The target is acyl carrier protein from Streptococcaceae.

Target sequence: MYDTQKIEGIRQIFITNGINIEYGEEDKIIDLDSLNFLSIMIDLEDFLGVALDDNEALFSLDYDTVTFNKILNCIESYIK

Starting binder sequence: SKLEKEKQEEAKGLMKIFKEMLIEAAKEEEKGSPELNLKIANLYIDVLEEVVADEEKVKKAIELYEKAKKRADTKILNAFLEALETILNILQN

A model of the two together, with the target as the first chain:
Amino acid sequence: MYDTQKIEGIRQIFITNGINIEYGEEDKIIDLDSLNFLSIMIDLEDFLGVALDDNEALFSLDYDTVTFNKILNCIESYIK
Amino acid sequence: SKLEKEKQEEAKGLMKIFKEMLIEAAKEEEKGSPELNLKIANLYIDVLEEVVADEEKVKKAIELYEKAKKRADTKILNAFLEALETILNILQN
């Protein structure tokens, strides 16, 4: 089970980057391009206080299938 | 405009060089794994392809570079900035 306050902070990061994550839609494919993904990743680094440039899972994501929950899974060690 | 389109085509014409710069930087990167470094370079290449003809997106990408370098100072990030600054100069001049 993830830390609820961290999940809400990450949701706000997506919203700030123009991607609205409705409650209950965390498994829907999101409309992500490479610029938005880079921006979200950098905002995640600031929010979590860590570098993510060693996170192979994040850099292996397929834009065509990415969901909010898939991104959370890539960083789950920081949000549990 | 016709001049704006010519600048855009000039910048796009350099994409092969930018891709080669990022791939070479990834190969020369001393930290991380070679496989991960190529994935990082490929993300930055994808960003360059997305922004190359759009001056405002290039400016946004430069802002993101400034944030990214707070946590890493890598050959890949430096190549990314070099490509972005070259593109911006072409689009503005």
């Amino acid at each position: 089970m993830y830390d609820t306050q961290k999940i809400e902070g990450i949701r706000q990061i997506f919203i700030t980057n123009g991607i609205n994550i409705e409650y209950g839609e965390e498994d829907k494919i999101i409309d992500l391009d490479s610029l938005n993904f880079l921006s979200i990743m950098i905002d995640l680094e600031d929010f979590l206080g860590v570098a993510l440039d060693d996170n192979e899972a994040l850099f292996s994501l397929d834009y065509d299938t990415v969901t909010f929950n898939k991104i959370l899974n890539c960083i789950e060690s920081y949000i549990k | 405009s016709k001049l704006e389109k010519e600048k855009q085509e000039e910048a796009k014409g350099l994409m092969k060089i930018f891709k080669e710069m990022l791939i070479e930087a990834a190969k020369e990167e001393e930290k991380g794994s070679p496989e991960l470094n190529l994935k990082i370079a490929n993300l930055y290449i994808d960003v360059l392809e997305e922004v190359v003809a759009d001056e405002e997106k290039v400016k946004k990408a430069i802002e993101l570079y400034e944030k990214a370098k707070k946590r890493a100072d890598t050959k890949i990030l430096n190549a990314f900035l070099e490509a972005l600054e070259t593109i911006l100069n072409i689009l503005q001049n």

All structures and binding effects described here are inferred by computation, not observed in experiments.

The first mutant carries Ile40Tyr, in the binder's second helix, where isoleucine rests against target Phe59. Predicted binding moves sharply downward. The mutant has no reliably modelled position on the target, so its contacts cannot be read. A large phenolic ring may not fit the space that isoleucine fills.

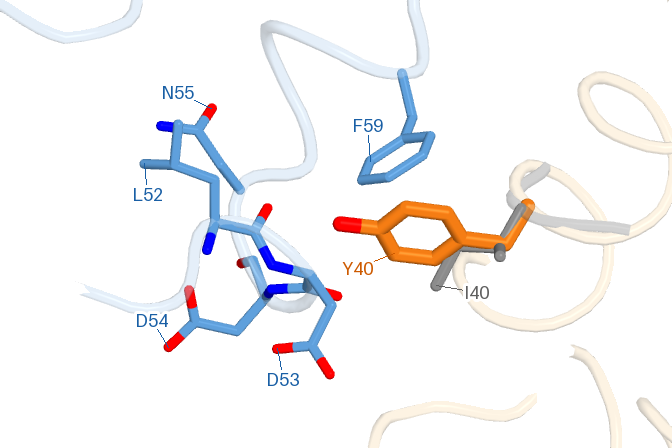
Ile40Tyr overlaid on the earlier design's pose near target Asp53, Asp54 and Phe59, with the old side chain gray, the new one orange and target residues blue. These views use one predicted model apiece and draw its polar contacts as dashes; the discussion ignores those that don't recur across predictions.

Binder Glu50, in the same helix, lies against the like-charged target Asp33 and hydrogen-bonds to the side chain of Ser34 and the backbone of Ser34 and Leu35. Glu50Tyr makes predicted binding much weaker. Tyrosine touches only target Leu35, which loses its contact with binder Lys57. The rigid ring probably sits poorly at this end of the target helix.

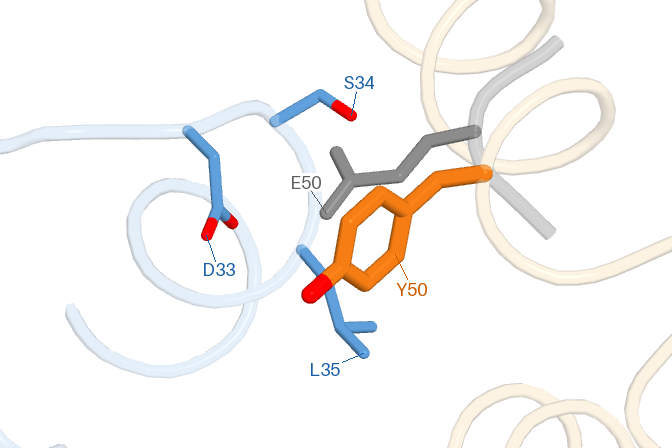
Glu50Tyr with target Asp33, Ser34 and Leu35.

Lys57Ala shortens a side chain in the binder's third helix that lies against target Leu35. Modelled binding worsens greatly. Alanine makes no lasting contact with the target, and binder Lys60 also leaves Leu35. The hydrocarbon portion of lysine likely provides nonpolar cover that a methyl group cannot.

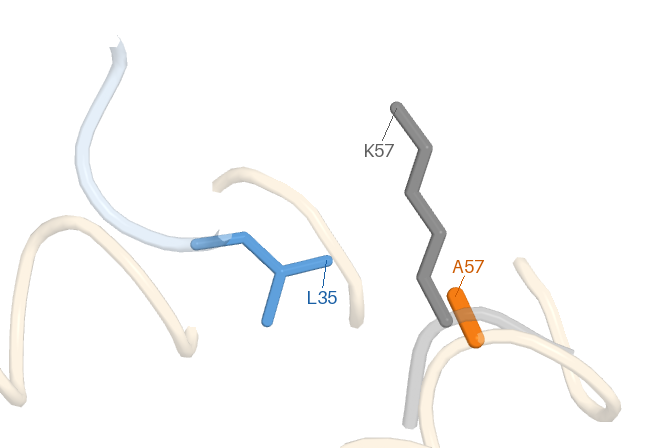
Lys57Ala with target Leu35.

Binder Leu64, further along the third helix, contacts target Leu38, Ser39 and Ile42. The Leu64Ile mutant's predicted affinity is far lower than that of the working design. Isoleucine touches the same residues, so the contacts do not explain the drop. Branching next to the backbone may impair the fit or the helix.

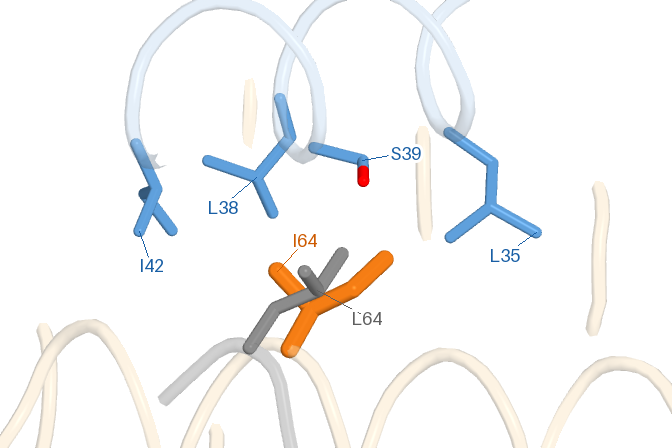
Leu64Ile with target Leu35, Leu38, Ser39 and Ile42.

Ile40Leu exchanges the binder isoleucine beside target Phe59 for its isomer. The binder ends up binding far worse in the prediction. Leucine still reaches Phe59, but binder Lys39 loses its salt bridge to target Glu56, and binder Asp46 and Glu50 each lose a backbone hydrogen bond with target Ser34. Since tyrosine also fares badly, isoleucine's particular shape may help seat the whole helix.

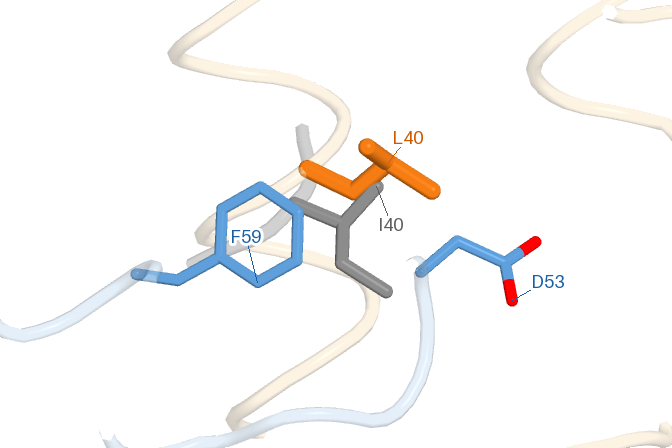
Ile40Leu with target Asp53 and Phe59.

Glu50Leu removes the binder carboxylate that sits by target Asp33 and hydrogen-bonds to Ser34 and Leu35. Predicted binding shows no clear movement in either direction. Leucine lies against Asp33 and Ser34 without those hydrogen bonds. Nonpolar contact and relief from charge repulsion may offset their loss, which suggests that tyrosine's difficulty here is one of size or shape.

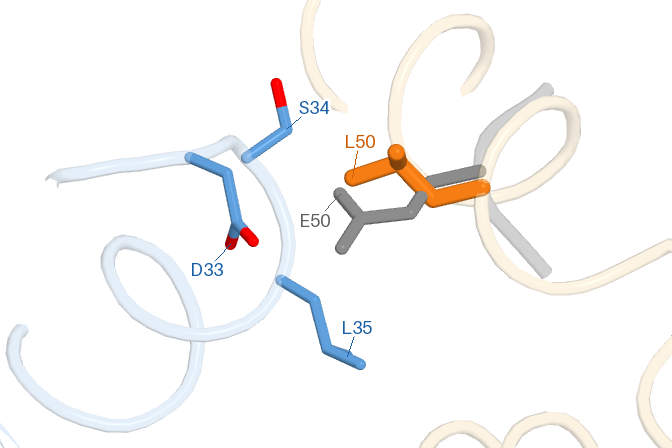
Glu50Leu with target Asp33, Ser34 and Leu35.

Val51Tyr enlarges a side chain in the binder's second helix that touches target Leu35. The substitution makes computed binding much weaker. Tyrosine keeps that contact, but binder Asp46 rearranges against target Ser34, and binder Leu36 and Lys39 both lose target Glu56. The ring may push the helix out of place, with effects at its far end.

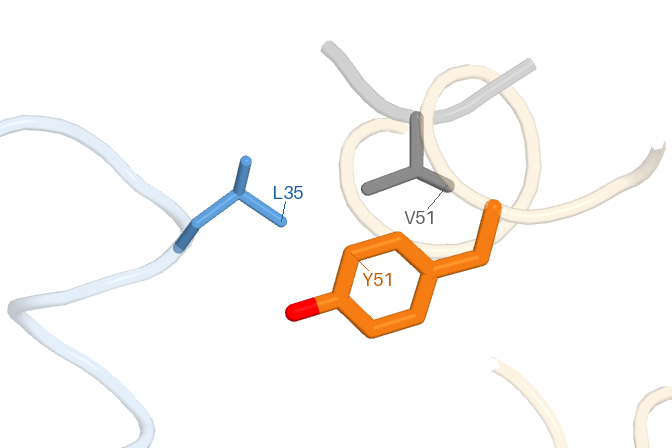
Val51Tyr with target Leu35.

Leu64Phe puts an aromatic ring where binder leucine meets target Leu38, Ser39 and Ile42. Here, predicted binding worsens severely. No dependable arrangement of the complex emerges. Together with the isoleucine result, this suggests that the site selects for leucine's shape and that hydrophobicity alone is insufficient.

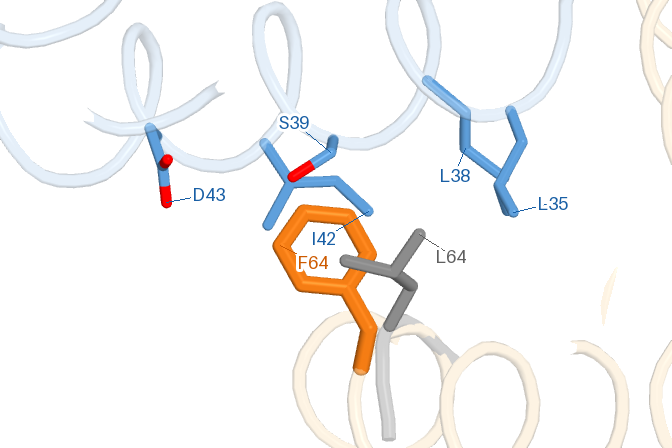
Leu64Phe superimposed on the earlier design's pose, with target Leu35, Leu38, Ser39, Ile42 and Asp43.

Binder Phe80 reaches from the fourth helix to target Leu38. The Phe80Leu mutant's affinity is expected to be far below that of the working design. Leucine has no persistent target contact, and binder Tyr44, Val47 and Glu50 lose contacts with target Leu38, Leu35 and Asp33, respectively. The ring probably both covers Leu38 and supports the binder's second helix.

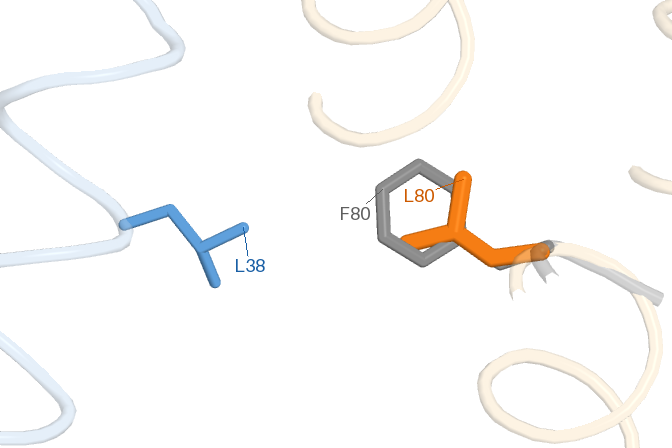
Phe80Leu with target Leu38.

Leu43Phe alters the middle of the binder's second helix, where leucine contacts target Ser34, Phe37 and Phe59. The binder ends up binding better in the model, and this mutant becomes the working design. Phenylalanine retains those partners and adds target Leu38 and Met41, although binder Leu36 loses target Phe59 and binder Val47 loses target Leu35. The ring appears to fill a hydrophobic, partly aromatic hollow more completely than leucine does.

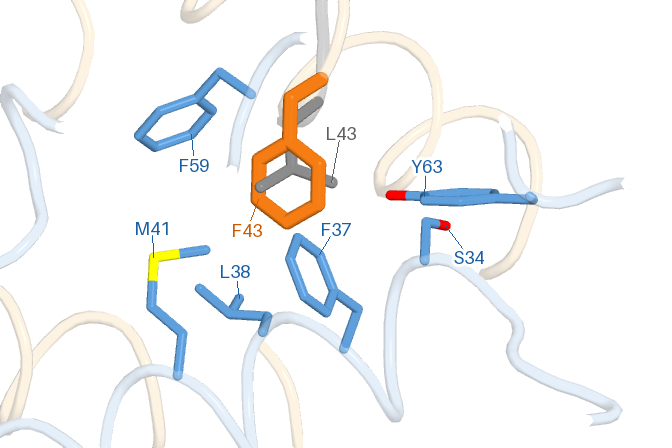
Leu43Phe with target Ser34, Phe37, Leu38, Met41, Phe59 and Tyr63.

Phe18Leu changes a residue in the binder's first helix that has no regular contact with the target. Predicted binding stays level, and the substitution is not retained. Leucine also stays clear of the target and presumably serves the binder's fold about as well.

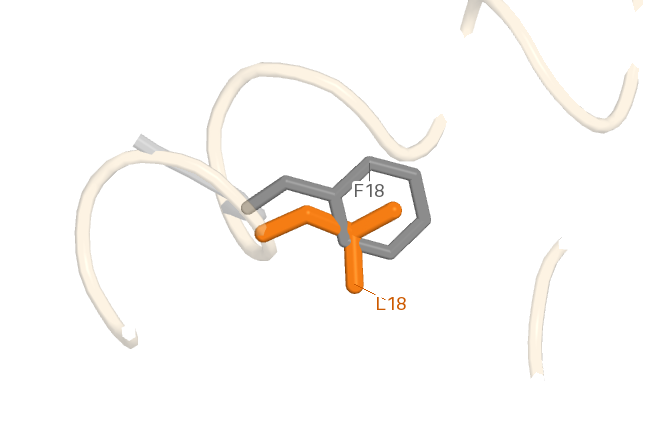
Phe18Leu, with no target residue near enough to be drawn.

Ala61Glu introduces a charge in the binder's third helix, where alanine only grazes target Leu35. It makes modelled binding weaker. Glutamate lies against Leu35, and binder Val47 and Tyr65 gain target contacts, but binder Tyr44 leaves target Leu38 and the salt bridge from binder Lys39 to target Glu56 disappears. A carboxylate is probably ill suited to a nonpolar patch on an acidic target.

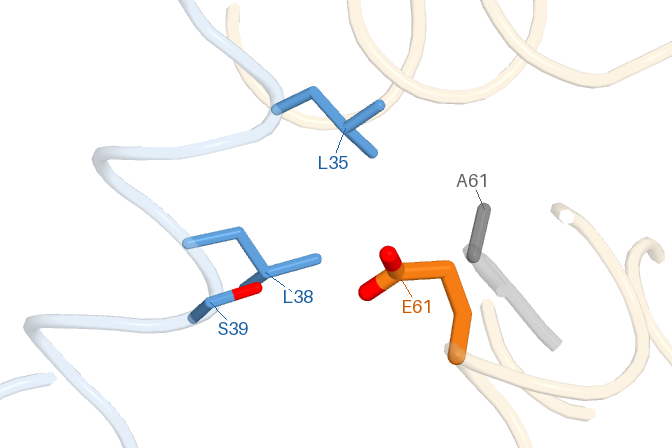
Ala61Glu with target Leu35, Leu38 and Ser39.

Arg71Asn replaces an arginine in the binder's third helix that touches target Glu45 and Ala51 and forms a salt bridge with Asp46. Computed binding holds, and the working design keeps arginine. Asparagine trades those interactions for a hydrogen bond to Glu45. The salt bridge may contribute little, as is common for charge pairs exposed to water.

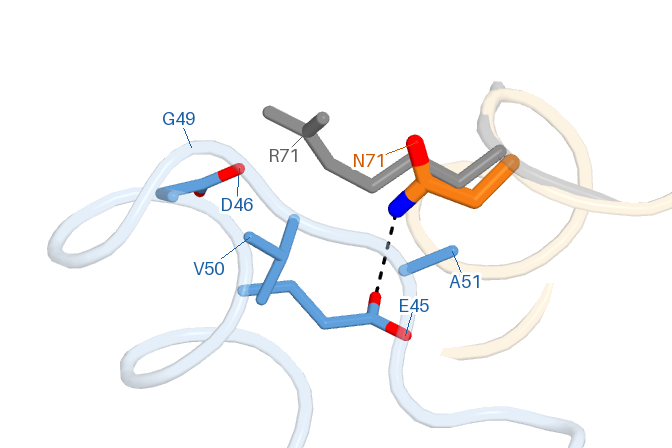
Arg71Asn with target Glu45, Asp46, Gly49, Val50 and Ala51.

Lys57Met removes the charge from the binder side chain lying against target Leu35 while preserving much of its length. The mutant's predicted affinity is about the same as that of the working design, which stays unchanged. Methionine maintains the Leu35 contact amid small gains and losses elsewhere. Given the alanine result, reach appears to matter more here than positive charge.

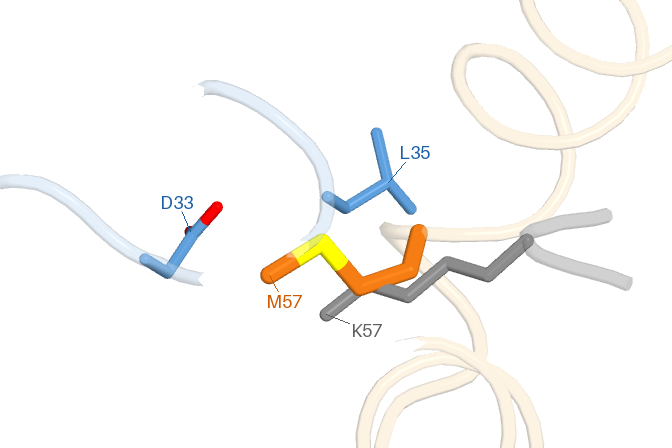
Lys57Met with target Asp33 and Leu35.

Ile40Phe places a ring at the binder position that contacts target Phe59. The binder is predicted to end up binding far worse. Phenylalanine keeps Phe59 and extends to target Asp53 and Asp54, while binder Leu36 loses Asp54 and binder Tyr44 loses target Leu38. The added contacts are with acidic residues, which are poor partners for a nonpolar ring. As with tyrosine and leucine, a mismatch in shape is the likely cause.

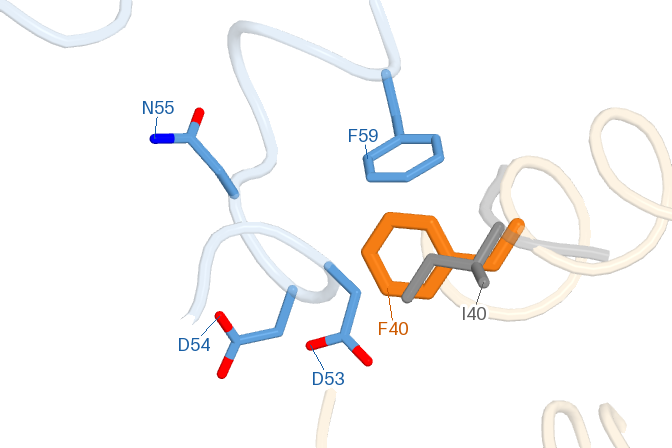
Ile40Phe with target Asp53, Asp54, Asn55 and Phe59.

Ala68Leu enlarges a residue in the binder's third helix that makes only marginal contact with target Ile42. Predicted binding moves upward, and the substitution joins the working design. Leucine rests against both Leu38 and Ile42 of the target. Binder Val47 gains target Leu35 and Leu38, while binder Tyr44 loses Leu38 and binder Leu64 loses Ile42. The larger side chain probably fills a hydrophobic gap that alanine leaves open.

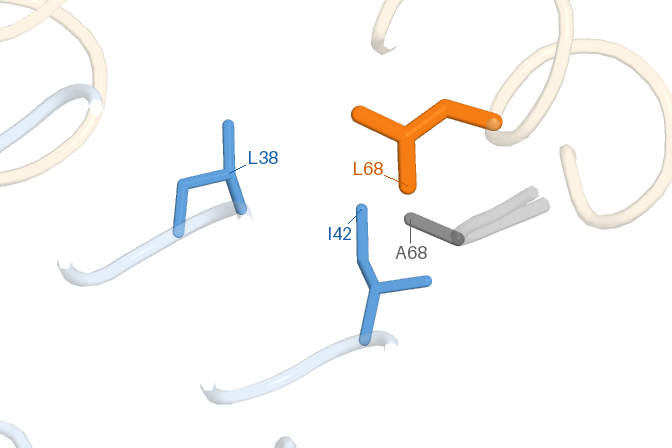
Ala68Leu with target Leu38 and Ile42.

The best design overall carries Leu43Phe and Ala68Leu. It is predicted to bind far better than the starting design, with a confidently modelled interface.

Final binder sequence: SKLEKEKQEEAKGLMKIFKEMLIEAAKEEEKGSPELNLKIANFYIDVLEEVVADEEKVKKAIELYEKLKKRADTKILNAFLEALETILNILQN

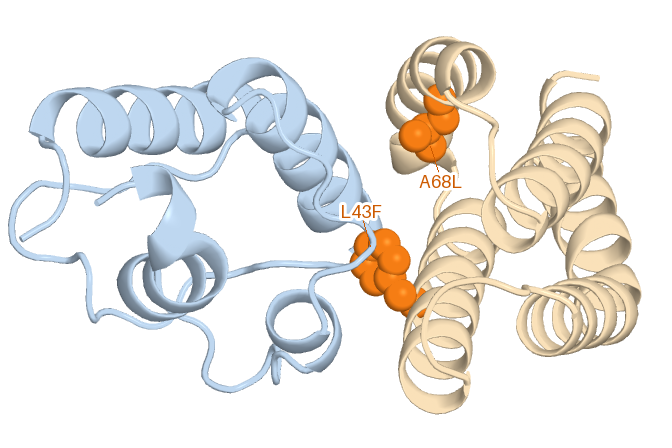
The whole final complex, with the target pale blue, the binder pale orange and the side chains that differ from the start as orange spheres.

The predictions favor a binder that closely covers the target's hydrophobic surface of Leu35, Phe37, Leu38, Met41, Ile42 and Phe59, chiefly with its second and third helices. Added bulk is favored at two binder positions: phenylalanine at 43, among target Phe37, Leu38, Met41 and Phe59, and leucine at 68, against target Leu38 and Ile42. Shape appears critical for binder Ile40 and Leu64, where even isomers are strongly disfavored. Binder position 80 prefers phenylalanine to leucine for reaching target Leu38, and position 57 needs a long side chain, such as lysine or methionine, over target Leu35.

The polar rim appears more forgiving. Binder Lys39, Lys57, Lys67 and Arg71 pair with target acidic residues in the final model, yet the charges at 57 and 71 seem individually dispensable, and position 50 accepts glutamate or leucine. The predictions argue against aromatic rings at binder positions 40 and 64, tyrosine at 50 or 51, shorter side chains at 57 or 80, and glutamate at 61 beside target Leu35.